Designing a nanobody against a STAS domain protein

The target is a STAS domain-containing protein from Amycolatopsis magusensis.

Target sequence: MNTLTVATKTSSEGAVLVVAGDLDFASAPLVREALEGVQVTAGQSLVLDLGGMTFCDSGGLTALVAARHQAVEAGAEIVLAAVPEHTRRILKLVGLESLFVLRPQA

Starting nanobody, numbered sequentially along the chain: QVQLQESGGGLVQAGGSLRLSCAASAAIDPIAVMGWYRQAPGKERAAAAAALSEDFTVAADSVKGRFTISRDNAKNTVYLQMNSLKPEDTAVYYCAALELSPGLVRYWGQGTQVTVSS

The two are predicted to dock like this:
Amino acid sequence: MNTLTVATKTSSEGAVLVVAGDLDFASAPLVREALEGVQVTAGQSLVLDLGGMTFCDSGGLTALVAARHQAVEAGAEIVLAAVPEHTRRILKLVGLESLFVLRPQA
Amino acid sequence: QVQLQESGGGLVQAGGSLRLSCAASAAIDPIAVMGWYRQAPGKERAAAAAALSEDFTVAADSVKGRFTISRDNAKNTVYLQMNSLKPEDTAVYYCAALELSPGLVRYWGQGTQVTVSS
Repeated sequence: MNTLTVATKTSSEGAVLVVAGDLDFASAPLVREALEGVQVTAGQSLVLDLGGMTFCDSGGLTALVAARHQAVEAGAEIVLAAVPEHTRRILKLVGLESLFVLRPQA
Repeated sequence: QVQLQESGGGLVQAGGSLRLSCAASAAIDPIAVMGWYRQAPGKERAAAAAALSEDFTVAADSVKGRFTISRDNAKNTVYLQMNSLKPEDTAVYYCAALELSPGLVRYWGQGTQVTVSS
């Protein structure tokens, strides 16, 4: 079990949430709480850096989709960076991969 | 062993509506992803909408605003309300349940045909 941490970085280009640890049903609220403190606008990007994420289940997927909803409502791009291979496979199999821009690095 | 059974497909004119239902033969893990996938002739099966929980859903951009997925865990059932149907929505629609932990377990329905005439 790896405790989830979320660190927020902001700039003129938008926001980056650095997610590390296990992203699951119990920890997903931490991502949602971090999102409440983030404001992005049209032309900006909301980036989730998942390079430190060690586990993701369907509860964790809800947090990723919540980030997407917030970005889309603001007219911003939603990006998943450094997605672990296991999680990327899950996204493909559930049909969610196309909802995000995927980058190898944040 | 869980089986999924779709119903509600059929022939409808463009602009019309259909409601698909998918009943599971046994309880599905509440944290499983349930969704509707569709396959048009000559194309690969693609996700149309998914319910990550009773309260958290997502839809493909091509159907957003027209299709609404909902799930009722107490009835082991997921629904797809399809409004403002277009000829390009013509496809076989499949219900699926995916349990993601500890490994991926997938259950597919047999599919229901939706045909939208112009």

All structures and binding outcomes here are computed predictions, untested by experiment.

Trial 1. Would replacing leucine 98 with isoleucine, in CDR3, make the binder better? Prediction: Probably, yes. The starting design has no reliable placement on the target, whereas the variant docks with Ile98 against the target's Val94. Isoleucine branches closer to the backbone and may fit this hydrophobic spot better, though there are no earlier contacts to compare. This becomes the running best.

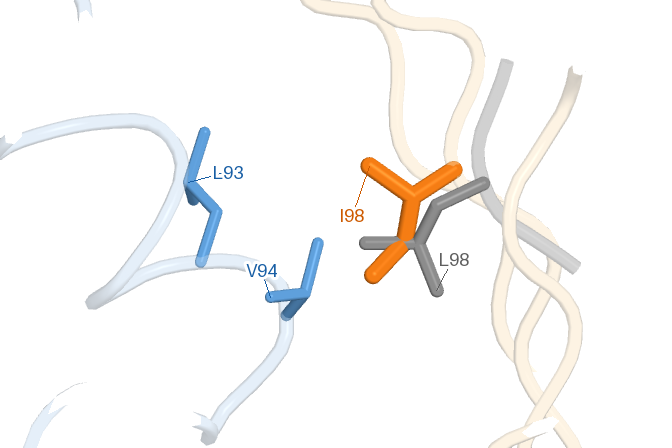
Leucine 98 to isoleucine near Leu93 and Val94, with the old side chain gray, the new one orange and target residues blue. In every panel, a dashed line is a polar contact in that particular model; the text follows the consensus of the predictions, so the two can differ.

Trial 2. Does changing valine 33 to isoleucine, in CDR1, leave the modelled target bound more firmly than the running best does? Prediction: No, less firmly. Ile33 keeps valine's contact with the target's Val94 and also reaches Ser58, but the binder's Leu104 loses the target's Ile90. The extra carbon may shift the fit unhelpfully. Val33 stays.

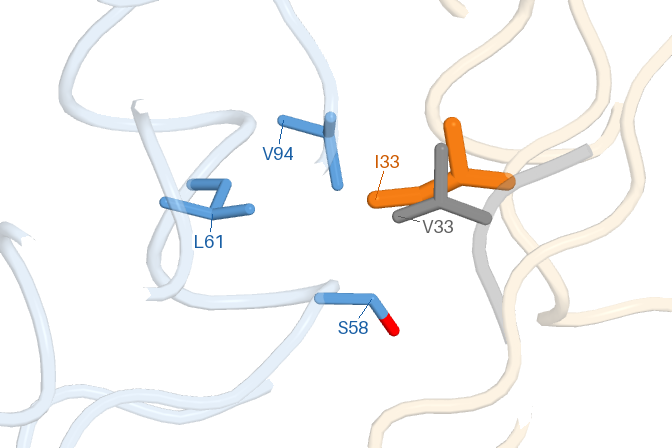
Valine 33 to isoleucine, with the target's Ser58, Leu61 and Val94.

Trial 3. Relative to the running best, would changing valine 105 to isoleucine, in CDR3, be expected to raise or lower binding? Prediction: Lower it, most likely. Neither side chain touches the target consistently, so any effect is presumably indirect. The binder's Leu104 again parts from the target's Ile90. Val105 stays.

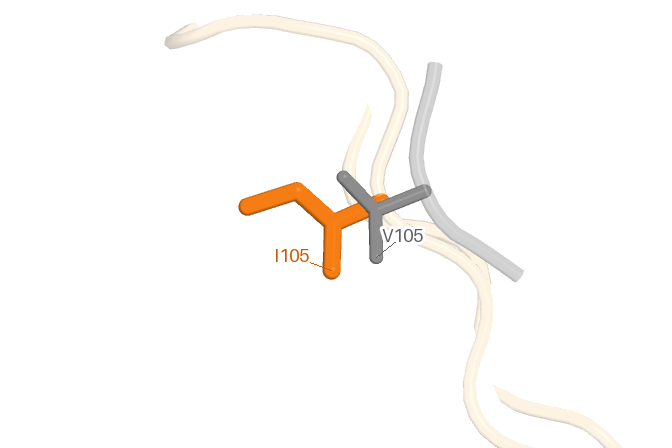
Valine 105 to isoleucine, with no target residue close enough to draw.

Trial 4. Would changing phenylalanine 56 to serine, in CDR2, make the binder better? Prediction: Probably, yes. Phe56 lies against the target's Thr62, Val65 and Ala66, while serine touches only Thr62. Lost contact does not itself explain a gain, but a polar side chain may suit this spot beside a threonine better than a large hydrophobic ring. Ser56 joins the running best.

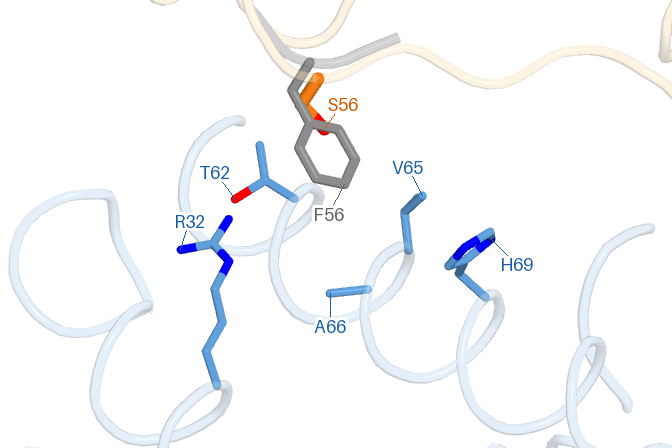
Phenylalanine 56 to serine, with the target's Arg32, Thr62, Val65, Ala66 and His69.

Trial 5. Is the target predicted to be held more firmly after changing leucine 52 to tyrosine, in CDR2? Prediction: No, far less firmly. Leu52 nestles against Leu61, Thr62 and Val65 on a target helix. With tyrosine, the binder no longer finds a dependable position, suggesting that a rigid ring with a hydroxyl cannot fit this largely hydrophobic surface. Leu52 stays.

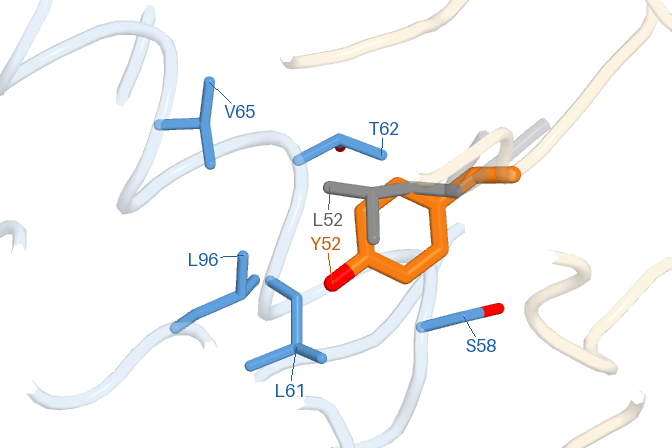
Leucine 52 to tyrosine, laid onto the earlier design's pose, with the target's Ser58, Leu61, Thr62, Val65 and Leu96.

Trial 6. Would changing serine 56 to histidine be expected to raise or lower binding? Prediction: Neither; it likely stays about the same. Both residues touch the target's Thr62, although with histidine the binder's Leu52 loses the target's Val65 and its Val58 loses Leu99. Since a polar ring is tolerated, size alone probably was not phenylalanine's drawback. Ser56 stays.

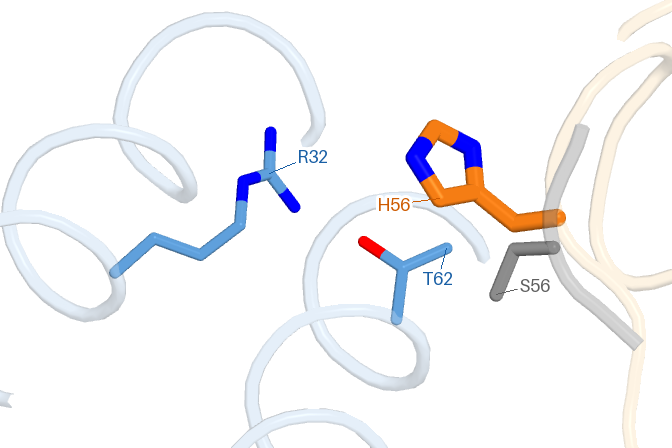
Serine 56 to histidine, with the target's Arg32 and Thr62.

Trial 7. Would changing valine 33 to isoleucine and leucine 100 to asparagine make the binder better? Prediction: Probably not; it looks worse. Ile33 again adds the target's Ser58 to its Val94 contact. In CDR3, Leu100 spans the target's Asp57, Ser58 and Ile90, but polar Asn100 keeps only Asp57, and the binder's Leu104 loses the target's Arg89. Giving up hydrophobic contact may hurt, but Ile33 was already unfavorable alone, so asparagine's share is unclear. Neither is kept.

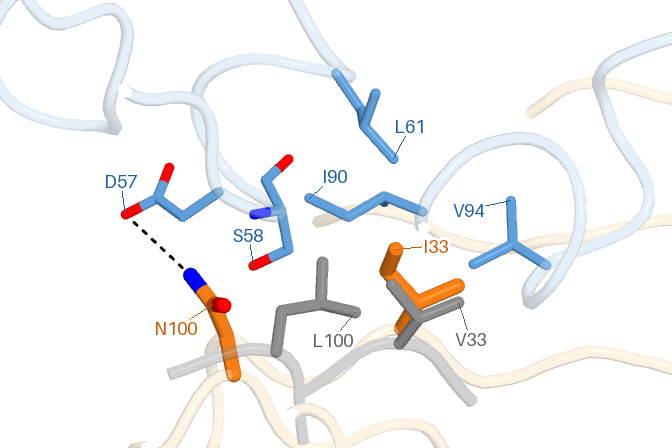
Leucine 100 to asparagine and valine 33 to isoleucine, with the target's Asp57, Ser58, Leu61, Ile90 and Val94.

Trial 8. Do alanine 50 to valine and serine 53 to glycine, both in CDR2, leave the modelled target bound more firmly? Prediction: Yes, far more firmly. Val50 reaches the target's Leu96, where alanine made no lasting contact. Ser53 lay against the target's Phe25, whereas Gly53 only grazes Thr62. The binder's Glu54 now meets Phe25 and its Val58 gains the target's His69, while Leu104 loses Ile90. Valine may fill a hydrophobic gap while glycine lets the loop resettle, but their contributions cannot be separated. Both enter the running best.

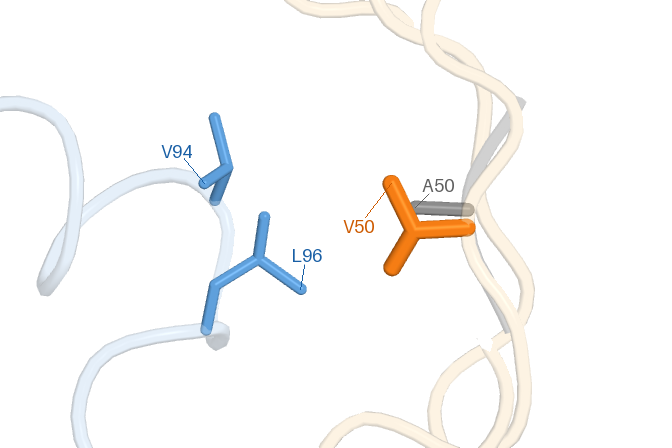
Alanine 50 to valine, with the target's Val94 and Leu96.

Trial 9. Relative to the running best, would changing arginine 106 to valine, in CDR3, be expected to raise or lower binding? Prediction: Lower it, most likely. Arg106 rests against the target's Leu93 and hydrogen-bonds to its backbone. Valine keeps the touch but has no side-chain donor for that bond, a plausible cause of the decline. The binder's Val58 also loses the target's His69. Arg106 stays.

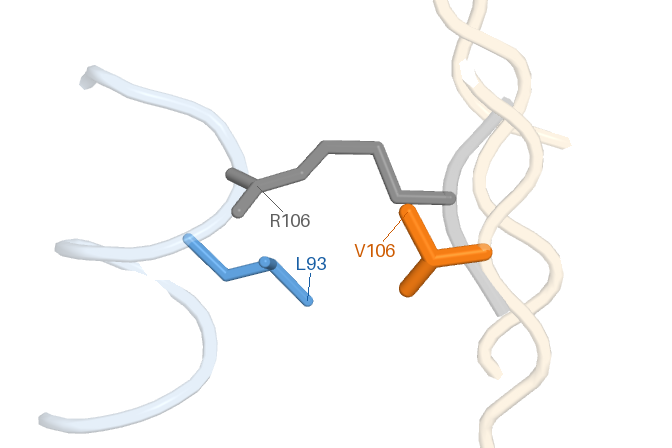
Arginine 106 to valine, with the target's Leu93.

Trial 10. Would valine 105 to isoleucine make the current running best a better binder? Prediction: Probably not; it looks unchanged. Neither residue makes sustained contact with the target. The penalty of trial 3 does not recur, so it appears to depend on the surrounding design. Val105 stays.

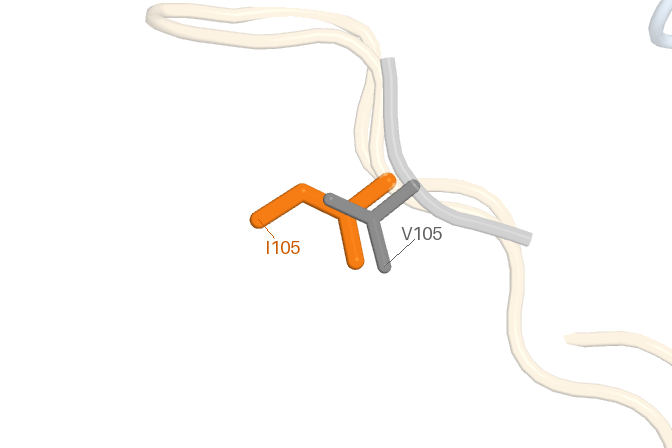
Valine 105 to isoleucine, with no target residue near enough to show.

Trial 11. Is the target predicted to be held more firmly after changing isoleucine 31 to tyrosine, in CDR1? Prediction: No, about as firmly. Both side chains lean on the target's Phe25, and both residues hydrogen-bond through their backbone to its Ser58. That bond needs no particular side chain, and the ring finds no new partner. Ile31 stays.

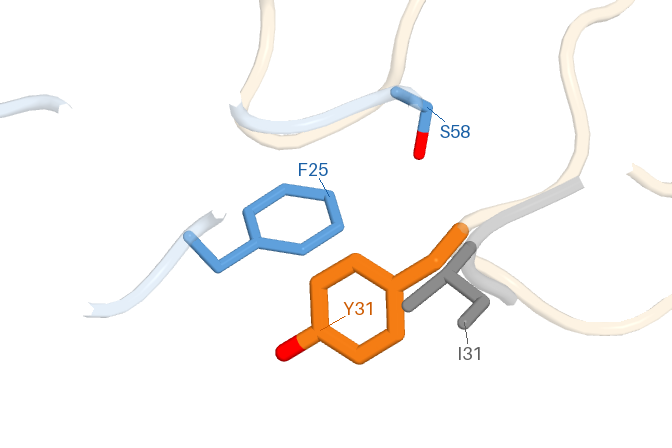
Isoleucine 31 to tyrosine, with the target's Phe25 and Ser58.

Trial 12. Would changing alanine 59 to tryptophan, in CDR2, be expected to raise or lower binding? Prediction: Lower it sharply, most likely. Neither residue engages the target steadily, yet the binder's Glu54 loses the target's Phe25, and both the backbone hydrogen bond from Thr57 and the contact from Val58 to the target's His69 disappear. The binder's Leu104 regains Ile90, evidently without compensating. The bulky ring may displace CDR2. Ala59 stays.

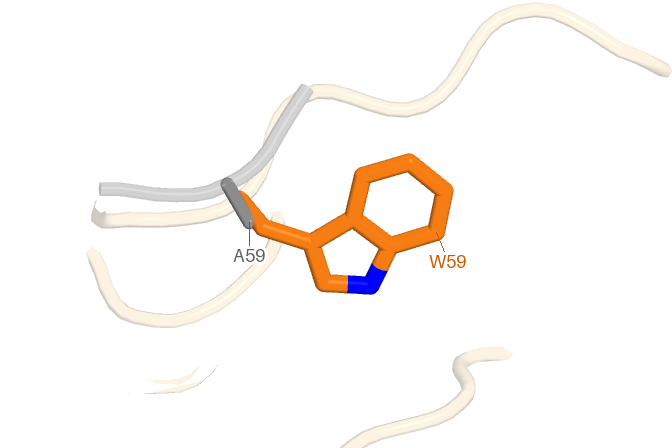
Alanine 59 to tryptophan, with no target residue close enough to draw.

Trial 13. Would changing leucine 100 to tryptophan and arginine 106 to valine make the binder better? Prediction: Probably not; it looks worse. Trp100 keeps leucine's contacts with the target's Asp57, Ser58 and Ile90, adds Phe55 and Leu61, and hydrogen-bonds to the backbone of Cys56. The binder's Leu52 also gains a backbone hydrogen bond to Ser58. However, Val106 touches Leu93 without arginine's hydrogen bond, the binder's Val50 and Val58 lose the target's Leu96 and Val65 respectively, and its Thr57 loses the bond to His69. Val106 was unfavorable alone, so tryptophan's own effect is uncertain, but it does not rescue the pair. Neither is kept.

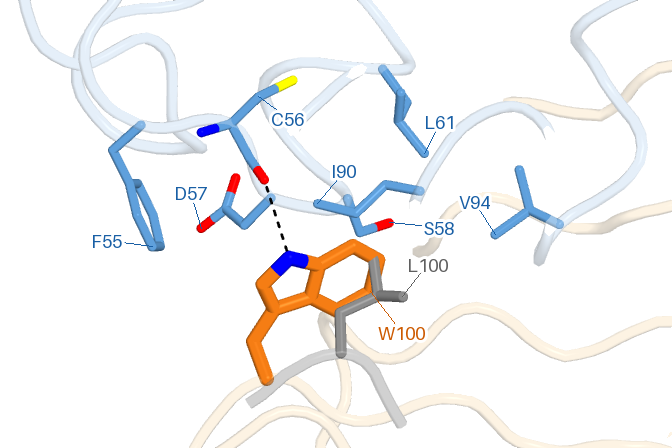
Leucine 100 to tryptophan, with the target's Phe55, Cys56, Asp57, Ser58, Leu61, Ile90 and Val94.

Trial 14. Does changing valine 50 to isoleucine leave the modelled target bound more firmly? Prediction: No, about as firmly. Isoleucine retains the contact with the target's Leu96 and extends to Gly95. Either branched hydrophobic side chain seems sufficient here. Val50 stays.

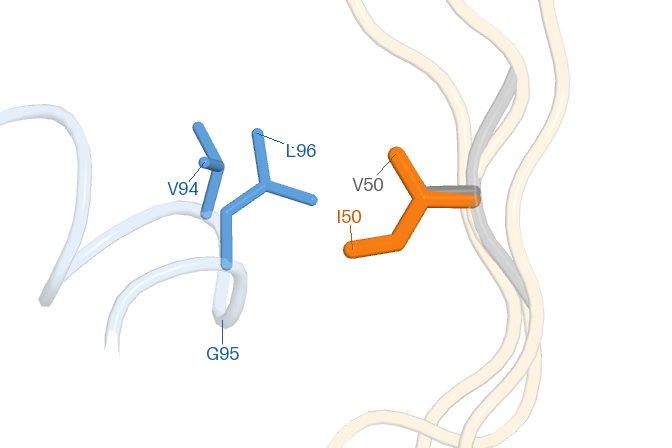
Valine 50 to isoleucine, with the target's Val94, Gly95 and Leu96.

Trial 15. Would valine 33 to isoleucine, together with glutamate 99 to aspartate in CDR3, be expected to raise or lower binding? Prediction: Neither; it likely stays about the same. Ile33 touches the target's Ser58 as well as Val94, and neither acidic residue at 99 has a steady partner. The binder's Thr57 and Val58 lose the target's His69, and its Leu104 loses Leu93. The contacts do not explain why these losses carry no apparent cost. Neither replacement is kept.

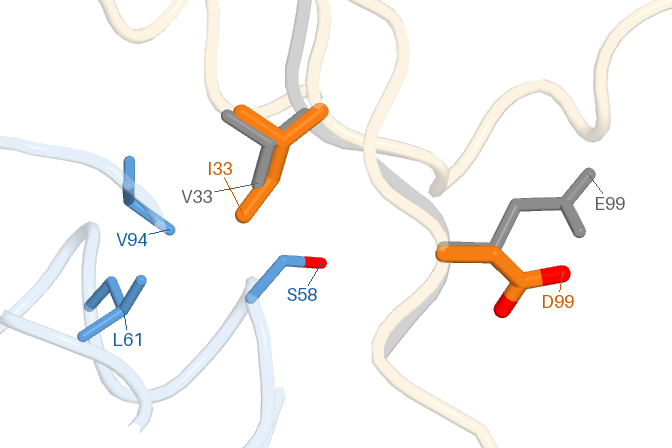
Valine 33 to isoleucine and glutamate 99 to aspartate, with the target's Ser58, Leu61 and Val94.

Trial 16. Would valine 33 to isoleucine, together with serine 101 to glycine in CDR3, make the binder better? Prediction: Probably not; it looks unchanged. Ile33 once more adds the target's Ser58 to Val94, while position 101 makes no regular contact with either residue in place. The current design may tolerate Ile33 better than the earlier one did, or the second replacement may mask a cost. Neither is kept.

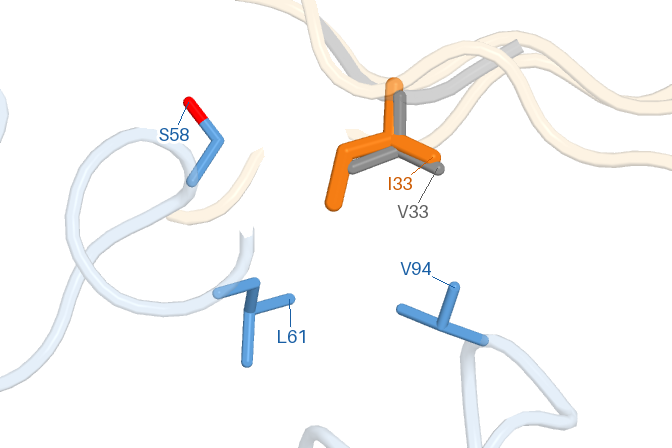
Valine 33 to isoleucine, with the target's Ser58, Leu61 and Val94.

Trial 17. Is the target predicted to be held more firmly after changing isoleucine 31 to valine? Prediction: No, about as firmly. Valine preserves both the contact with the target's Phe25 and the backbone hydrogen bond to its Ser58. Together with the tyrosine result, this suggests that the position accepts a range of sizes. Ile31 stays.

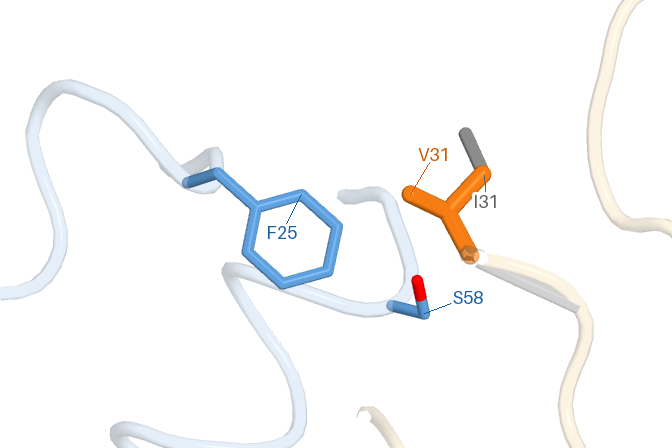
Isoleucine 31 to valine, with the target's Phe25 and Ser58.

The best design overall comes from trial 8 and carries leucine 98 to isoleucine, phenylalanine 56 to serine, alanine 50 to valine and serine 53 to glycine. It has a confidently modelled interface and is predicted to bind far better than the start.

Final sequence: QVQLQESGGGLVQAGGSLRLSCAASAAIDPIAVMGWYRQAPGKERAAAAVALGEDSTVAADSVKGRFTISRDNAKNTVYLQMNSLKPEDTAVYYCAAIELSPGLVRYWGQGTQVTVSS

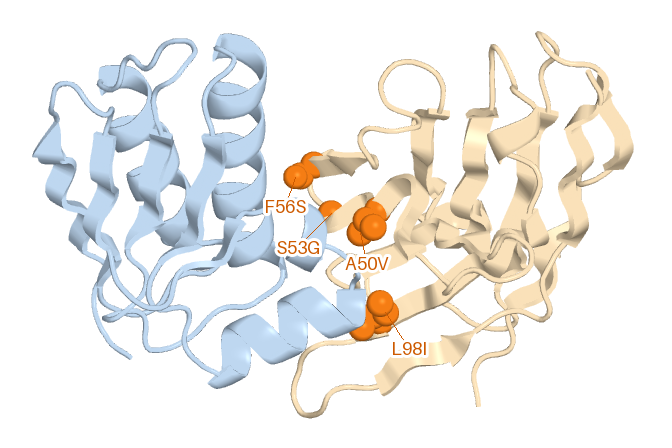
The final complex, with the target pale blue, the binder pale orange and side chains that differ from the start shown as orange spheres.

For this target, the predictions favor medium-sized aliphatic side chains against its hydrophobic helical surface. The binder's Leu52 covers the target's Leu61, Thr62, Val65 and Leu96, with valine or isoleucine at 50 also meeting Leu96, and Val58 reaching Val65, His69 and Leu99. The binder's Ile98, Val33 and Leu104 gather around the target's Leu93 and Val94, while Leu100 reaches Ile90. In CDR2, the predictions also favor a polar residue at 56 and glycine at 53, the latter tested only alongside Val50.

Polar contacts complete the modelled interface. The binder's Arg106 and framework Tyr37 hydrogen-bond to the target backbone at Leu93 and Val94, and framework Asp61 forms a salt bridge with the target's Arg68, though Tyr37 and Asp61 were never varied. The binder's backbone at 31 and 57 bonds to the target's Ser58 and His69, and isoleucine, valine or tyrosine at 31 can cover its Phe25.

The predictions argue against tyrosine at binder position 52, tryptophan at 59, phenylalanine at 56 and valine in place of Arg106, and they show no benefit from enlarging Val33 or Val105. They favor a close fit that preserves the CDR2 contacts over simply touching more of the target.